Researcher: The target is a helix-turn-helix protein from Microbacteriaceae, possibly one domain of it, and the site spans helices and adjoining loops.

Target sequence: MPRTERALPVDGAPDPWPDVPSEDRLTEIARQFVLRLRDEIGDRSVRSVAAEAGLNHMTVLNVLAGRAWPDLATIGRLELALNADLYTSHSVRDN

Starting nanobody: QVQLVESGGGLVQAGGSLRLSCAASGRTEDLYEMGWFRRAPGKEREFVATIEVFSTATLYTDSVKGRFTISRDHAKNTVSLQMNSLRPEDTAVYYCAAMGVTSENDDFSNADYWGQGTRVTVSA

Backbone model:
């Protein structure tokens, strides 16, 4: 039986992704992850960052575009490659 | 779904400068790369420059390095090509191109979206 898929991060936030905060707290966690990821990639190519993290280029692009939820391994690989903290729920939990 | 509109083409003397602009509209949230190709009279379309949307990484064909600069206005989905020290061999129709994540296509030479082109003529 096919699994019911969760709505994508981009579908839970106002246009344009990822610039506008979402009222959905889970979506907001993903949006903040994408903002941090974009900032840490900086002037490096997304293709090279993905390769360094051991990830497919389209996997990272889909996370950035809000078309995929990153799993724990993807988050960990990106944080290790960028030597940076990308994930947090802290600021969203203090509502 | 995405429309690309170029502007800034024209006639310029060799050694001169010109700035091309490309505005993207429509479903632009999926774009991950934008850039420029050109087609000279009687030649195949060739790659000129590209810039990533989710980073600031750029790439240029060798013949334009140091003379052309690609840039993107983050807020406006606009990409620009500053062309300096122009030569007659830069004469071409310049096309804006863009890639979207939803196509699963990763070949920028066959980009998902294309503009209609803007003509640049460099006189000797």
């Amino acid at each position: 039986m096919p699994r019911t898929e969760r709505a994508l991060p981009v579908d839970g936030a106002p246009d344009p992704w990822p610039d506008v905060p979402s009222e959905d707290r889970l979506t907001e966690i993903a949006r903040q992850f994408v903002l941090r990821l974009r900032d840490e990639i900086g002037d490096r190519s997304v293709r090279s960052v993905a390769a360094e993290a051991g990830l497919n280029h389209m996997t990272v692009l889909n996370v950035l575009a809000g078309r995929a939820w990153p799993d724990l391994a993807t988050i960990g690989r990106l944080e290790l490659a960028l030597n940076a903290d990308l994930y947090t729920s802290h600021s969203v939990r203090d509502n | 779904q995405v429309q690309l509109v170029e502007s800034g083409g024209g006639l310029v003397q060799a050694g001169g400068s010109l700035r091309l602009s490309c505005a993207a509209s429509g479903r632009t949230e999926d774009l991950y790369e934008m850039g420029w190709f050109r087609r000279a009279p009687g030649k195949e379309r060739e790659f000129v420059a590209t810039i990533e949307v989710f980073s600031t990484a750029t790439l240029y064909t060798d013949s334009v390095k140091g003379r052309f600069t690609i840039s993107r206005d983050h807020a406006k989905n606009t990409v620009s090509l500053q062309m300096n020290s122009l030569r007659p061999e830069d004469t071409a129709v310049y096309y804006c191109a863009a890639m979207g994540v939803t196509s699963e296509n990763d070949d920028f030479s066959n980009a998902d979206y294309w503009g209609q082109g803007t003509r640049v003529t460099v006189s000797a």

How do they meet?

Modeller: All structures and binding outcomes here are computed, not measured, and may be mistaken. Numbering runs sequentially along each chain. The binder's CDR2 follows the target's Gly42 to Val46 stretch and reaches helical Leu61, Leu64 and Ala65. CDR1 and CDR3 also meet that helix, and CDR3 extends to target Arg47. Each step mutates the incumbent, the best design so far.

Researcher: Would dropping Thr56→Gly from the panel mean missing a better binder?

Modeller: No, predicted binding declines sharply. In CDR2, Thr56 hydrogen-bonds to the backbone of target Gly42 and Asp43 and rests against Asp43. Glycine yields no reliable pose, perhaps because it removes that packing and loosens the loop.

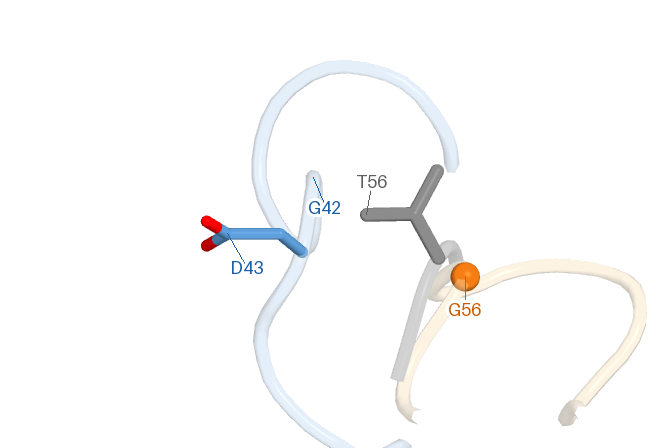
Thr56→Gly overlaid on the earlier pose near target Gly42 and Asp43, with the old side chain gray, the new residue orange and target residues blue. These views use one predicted model apiece and draw its polar contacts as dashes; the text counts only contacts that most of the models share.

Researcher: Is Thr56→Ser an improvement over the incumbent?

Modeller: No, it is a large predicted setback, with no dependable pose. Serine keeps the hydroxyl but lacks the methyl, suggesting that bulk against target Asp43 matters.

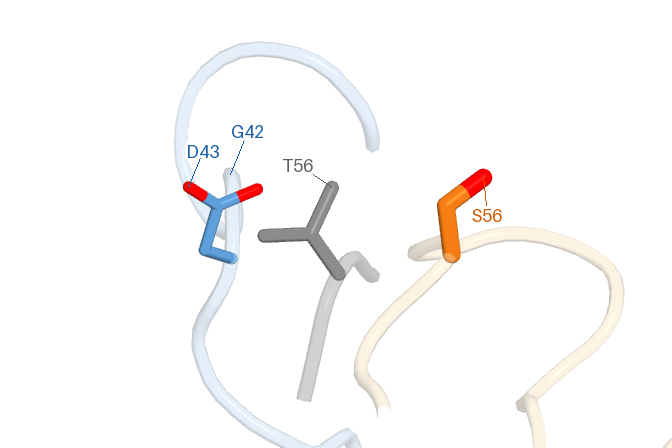
Thr56→Ser beside target Gly42 and Asp43.

Researcher: Is Phe54→Ile with Val101→Ile a gain or a loss?

Modeller: A heavy predicted loss. Binder Phe54 covers target Leu61, Leu64 and Ala65, while Val101 in CDR3 meets Leu61 and Ala65. The variant cannot be placed confidently. Both replacements remain hydrophobic, so shape may be responsible, but neither can be blamed alone.

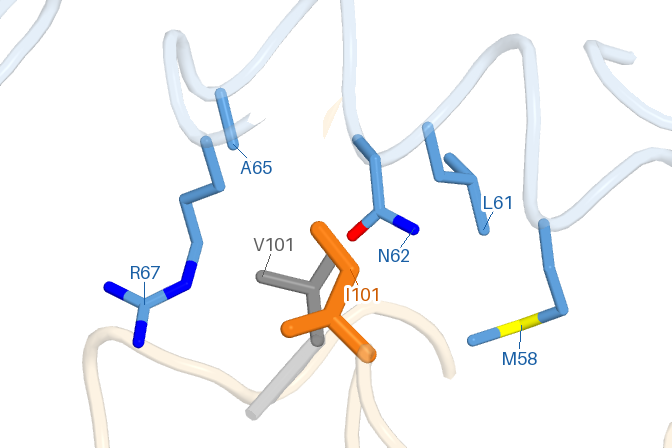
Val101→Ile among target Met58, Leu61, Asn62, Ala65 and Arg67.

Researcher: Describe the change in predicted affinity from Glu29→Ser.

Modeller: Predicted affinity rises, and this becomes the incumbent. The CDR1 glutamate has no stable partner; serine just grazes target Val10 and Ala65, while binder Phe54 loses contact with target Leu61. These shifts don't clearly explain the gain.

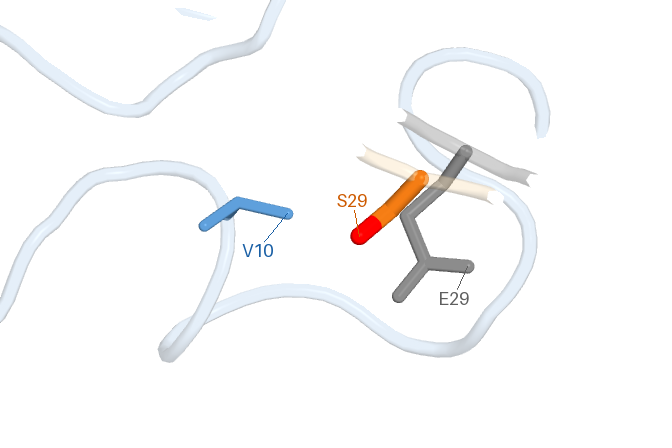
Glu29→Ser near target Val10.

Researcher: Is Glu33→Gln with Asp106→Glu predicted to be the better binder?

Modeller: Yes, predicted better, so both carry forward. Binder position 33 has no steady contact either way. In CDR3, Glu106 keeps aspartate's salt bridge to target Arg47 and adds packing against Met58. Its extra methylene may help, as may removing the charge at 33; their effects aren't separated.

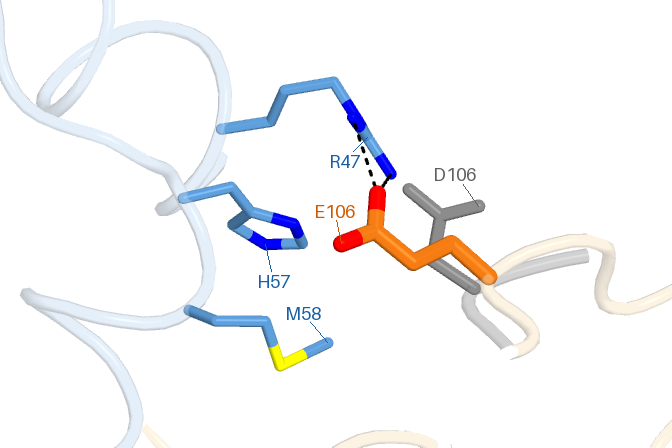
Asp106→Glu with target Arg47, His57 and Met58.

Researcher: Suppose Glu106→Gln were present. Would this be a poorer binder?

Modeller: No, it is predicted to be about as good, and the incumbent stays. Glutamine trades the salt bridge for hydrogen bonds to target Arg47 and His57 and still lies against Met58, so the charge seems replaceable.

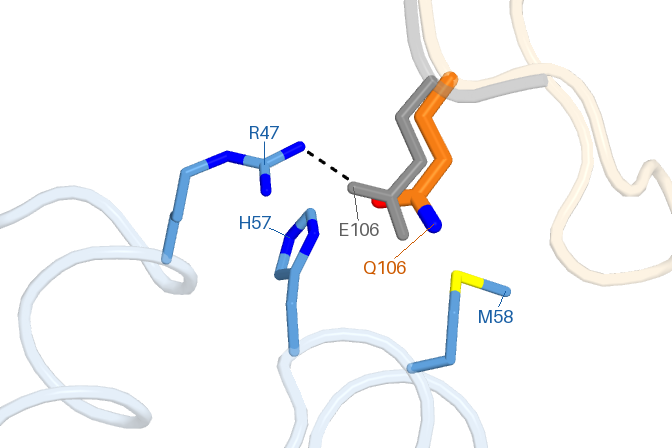
Glu106→Gln with target Arg47, His57 and Met58.

Researcher: Would leaving out Glu106→Trp mean missing a better binder?

Modeller: No, modelled binding falls steeply. Tryptophan only brushes target Arg47, losing both the salt bridge and the Met58 packing. Its double ring probably fits poorly here.

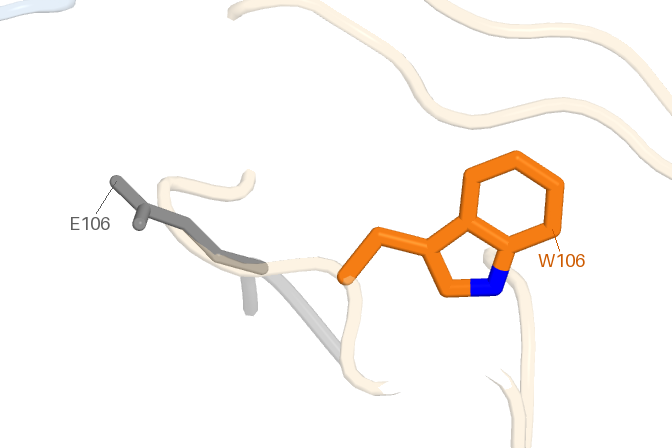
Glu106→Trp, with the old binder overlaid on the new pose.

Researcher: Does Glu52→Thr improve on the incumbent?

Modeller: No, it is predicted to be much worse. Binder Glu52 lies against target Ser45 and hydrogen-bonds to the Val46 backbone. Threonine gives no trustworthy pose and may be too short to make that bond.

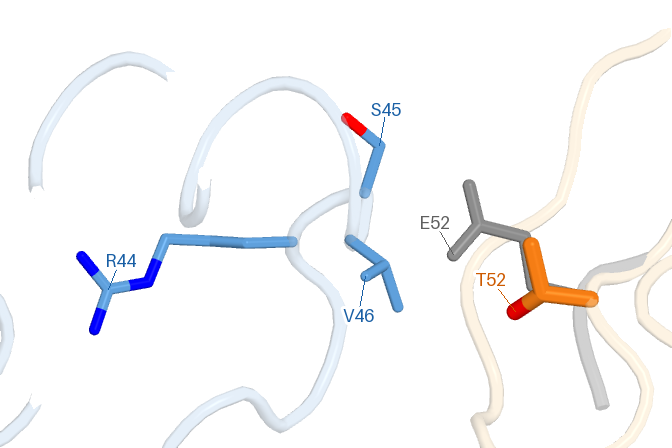
Glu52→Thr overlaid on the earlier pose, near target Arg44, Ser45 and Val46.

Researcher: Is Ala57→Ser a gain or a loss, in your view?

Modeller: Seemingly neither; the prediction is a wash, so alanine stays. Both side chains sit against target Ser45, and the added hydroxyl finds no new partner there.

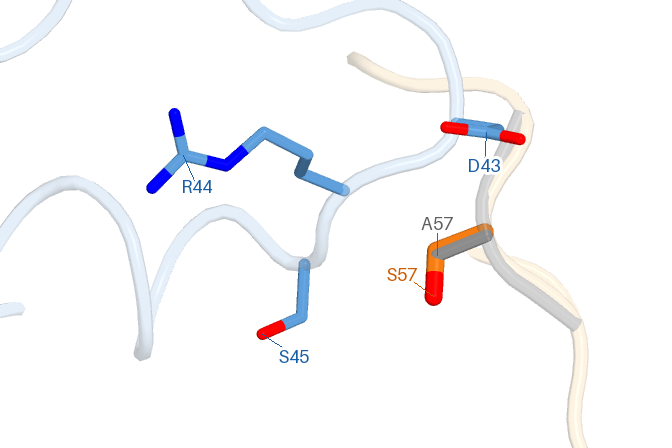
Ala57→Ser beside target Asp43, Arg44 and Ser45.

Researcher: How does predicted affinity change with Ser55→Gly?

Modeller: Predicted affinity falls sharply. Binder Ser55 hydrogen-bonds to the backbone of target Arg44, whereas the glycine variant has no convincing placement. Losing the hydroxyl and adding flexibility could both contribute.

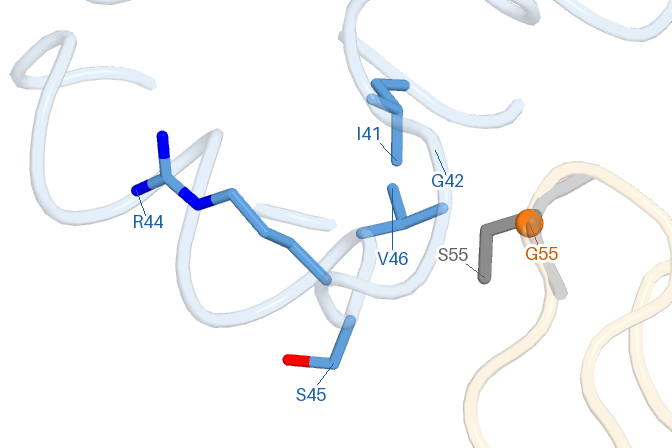
Ser55→Gly near target Ile41, Gly42, Arg44, Ser45 and Val46.

Researcher: On the present incumbent, is Thr56→Gly predicted to bind better?

Modeller: No, predicted far worse again. Threonine here bonds to the backbone of target Gly42 and Asp43 and leans on Asp43. Without it the pose is uncertain, so the mutations carried forward apparently cannot compensate.

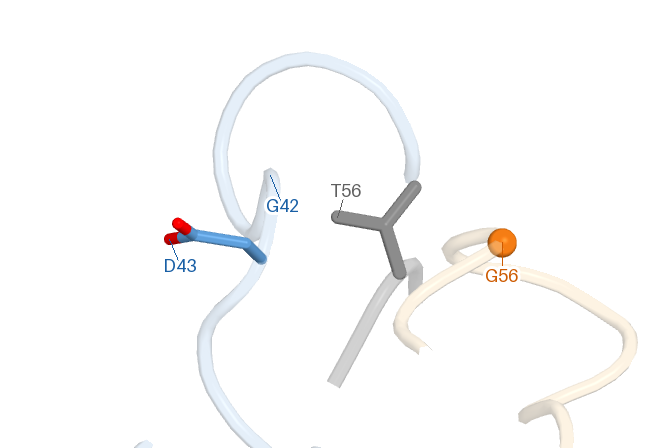
Thr56→Gly beside target Gly42 and Asp43.

Researcher: Suppose Val101→Asn were present. Would binding be poorer?

Modeller: Yes, predicted poorer. Valine contacts target Leu61, Ala65 and Arg67; asparagine meets Met58 and Arg67. Binder His74 loses its hydrogen bond to target Asp19, and binder Glu106 its Met58 packing. Target Arg67 gains a backbone hydrogen bond with binder Ser29 and is no longer near the like-charged binder Arg27, but this seemingly cannot offset the lost hydrophobic contact.

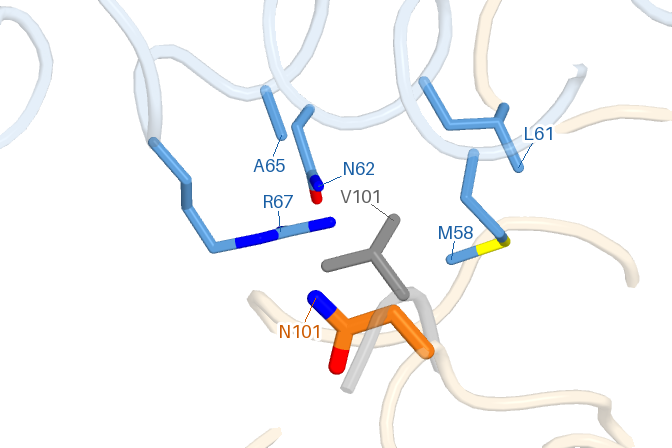
Val101→Asn among target Met58, Leu61, Asn62, Ala65 and Arg67.

Researcher: Would dropping the variant with Asp30→Glu and Tyr32→Val mean missing a better binder?

Modeller: No, expected binding declines greatly. In CDR1, Asp30 forms a salt bridge with target Arg67 that glutamate fails to keep, while valine, like tyrosine, touches target Leu61. Binder Ser55 gains contact with target Ile41, but binder His74 and Glu106 lose target Asp19 and Met58, respectively. The broken bridge, the missing ring or both could be responsible.

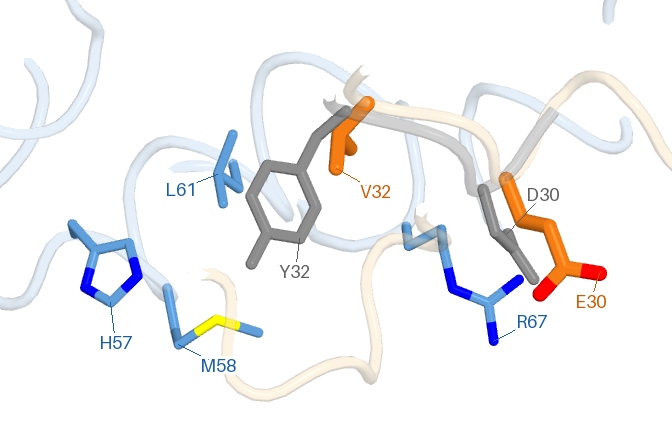
Asp30→Glu and Tyr32→Val with target His57, Met58, Leu61 and Arg67.

Researcher: Is Thr56→Arg with Glu106→Tyr an improvement?

Modeller: No, it is predicted to be on par, and neither is kept. Arginine preserves the backbone-to-backbone bond with target Gly42 and packs against Gly42 and Asp43, without threonine's other hydrogen bonds. Tyrosine retains target Met58 but gives up the salt bridge, and binder His74 loses target Asp19. Packing may suffice at both positions, though one mutation could be offsetting the other.

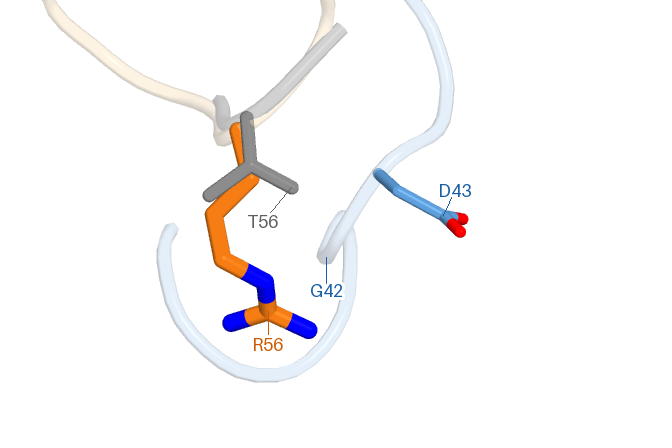
Thr56→Arg beside target Gly42 and Asp43.

Researcher: Is Gly100→Asp a gain or a loss?

Modeller: A predicted gain, making it the incumbent. Neither residue contacts the target steadily, but neighbouring binder Val101 leaves target Ala65 and picks up Met58 and Asn62. Replacing a flexible glycine may settle CDR3 into a better shape.

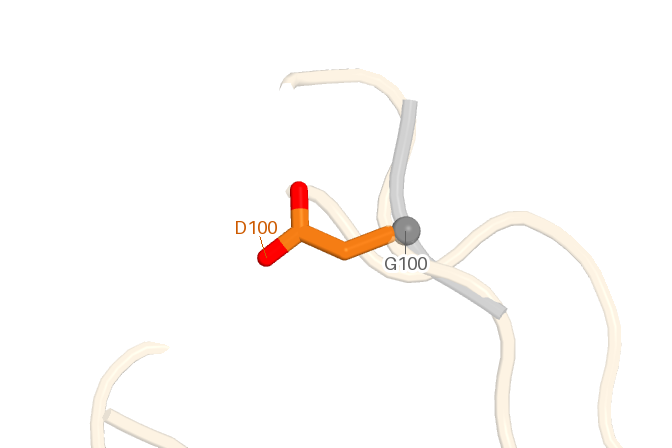
Gly100→Asp in the binder.

Researcher: Describe the change in predicted affinity from Glu52→Tyr.

Modeller: Predicted affinity drops a long way, and no reliable pose emerges. With threonine also failing, the bond to the target's Val46 backbone plausibly needs both glutamate's reach and its carboxylate, a good acceptor for a backbone NH.

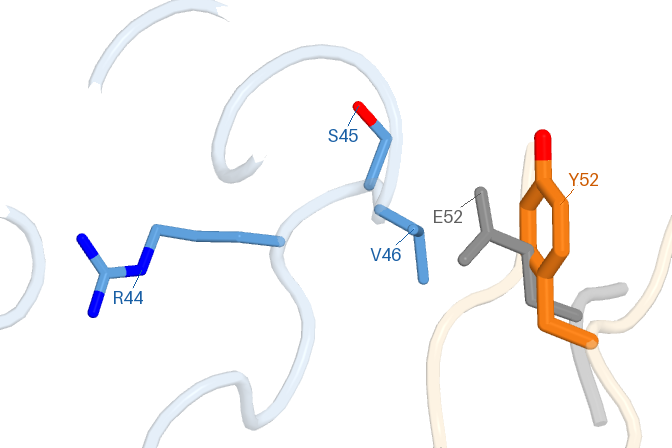
Glu52→Tyr near target Arg44, Ser45 and Val46.

Researcher: Is Phe54→Ser predicted to be the better binder?

Modeller: No, predicted much worse, with its placement unresolved. The ring rests on target Leu64 and Ala65, a nonpolar patch that small, polar serine probably cannot cover.

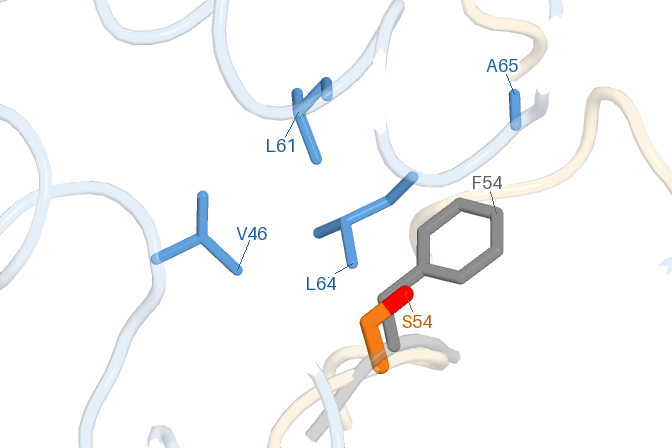
Phe54→Ser with target Val46, Leu61, Leu64 and Ala65.

Researcher: Suppose Val101→Asn were present now, beside binder Asp100. Would binding be poorer?

Modeller: Yes, far poorer in this prediction. Of valine's target partners, Met58, Leu61 and Asn62, asparagine keeps only Leu61, and binder Glu106 loses a hydrogen bond to target His57. In both backgrounds, a polar amide seems ill suited to this helix face.

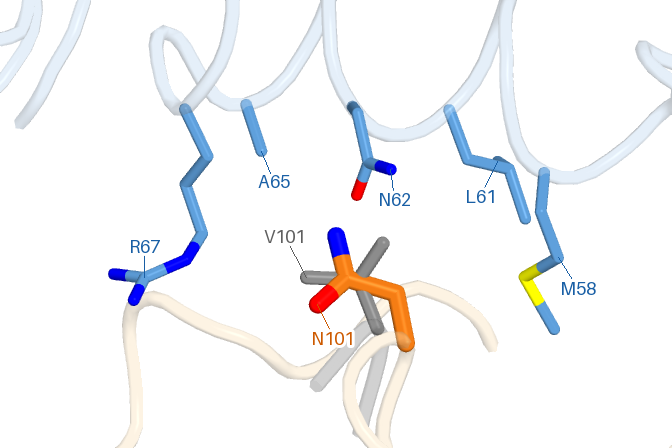
Val101→Asn among target Met58, Leu61, Asn62, Ala65 and Arg67.

Researcher: Would omitting Glu52→Phe with Phe54→Asp mean missing a better binder?

Modeller: No, computed binding declines severely, leaving no credible pose. Phenylalanine's side chain cannot hydrogen-bond to target Val46, and aspartate would bring charge to target Leu64 and Ala65. Either mismatch could account for it.

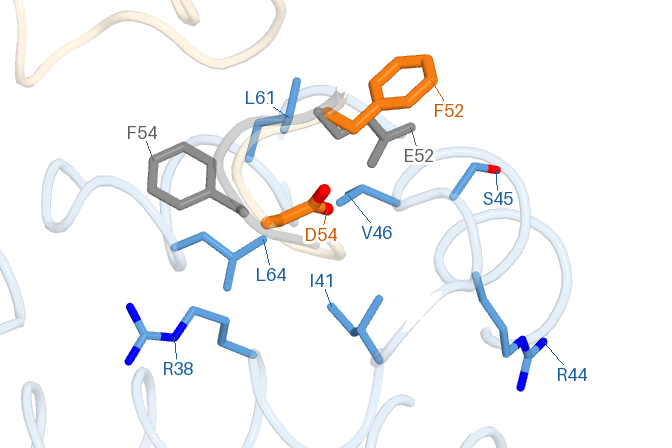
Glu52→Phe and Phe54→Asp overlaid on the earlier pose, near target residues including Ser45, Val46, Leu61 and Leu64.

Researcher: Which design ranks best overall?

Modeller: The one carrying Glu29→Ser, Glu33→Gln, Gly100→Asp and Asp106→Glu. It is predicted to bind far better than the start, with a confidently modelled interface.

Its sequence: QVQLVESGGGLVQAGGSLRLSCAASGRTSDLYQMGWFRRAPGKEREFVATIEVFSTATLYTDSVKGRFTISRDHAKNTVSLQMNSLRPEDTAVYYCAAMDVTSENEDFSNADYWGQGTRVTVSA

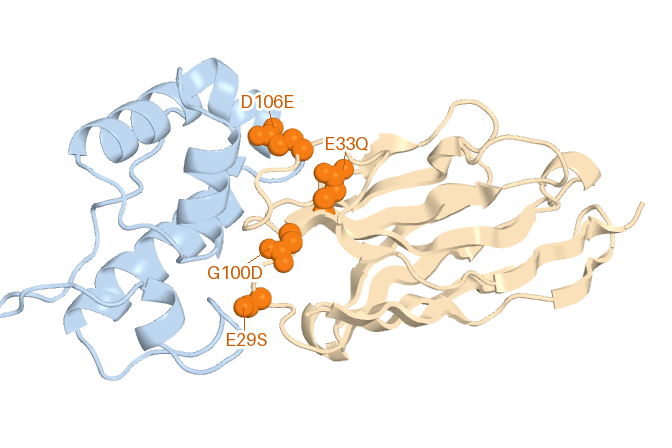
The final complex, with the target pale blue, the binder pale orange and side chains that differ from the start as orange spheres.

Researcher: What does this target want from a binder?

Modeller: The predictions favor a CDR2 that bonds to the target's backbone from Gly42 to Val46 through Glu52, Ser55 and Thr56, with Phe54 covering target Leu64 and Ala65. Binder position 56 seems to need more bulk than serine, while 57 accepts alanine or serine.

In CDR3, they favor hydrophobic Val101 against the target helix, aspartate over glycine at 100, and a residue at 106 that reaches target Met58, with glutamate and glutamine comparable. In CDR1, they favor Ser29 and keeping Asp30 and Tyr32, changed only as a pair, against target Arg67 and Leu61.

They argue against glycine at binder positions 55 or 56, threonine or aromatics at 52, small polar residues at 54 or 101, and tryptophan at 106.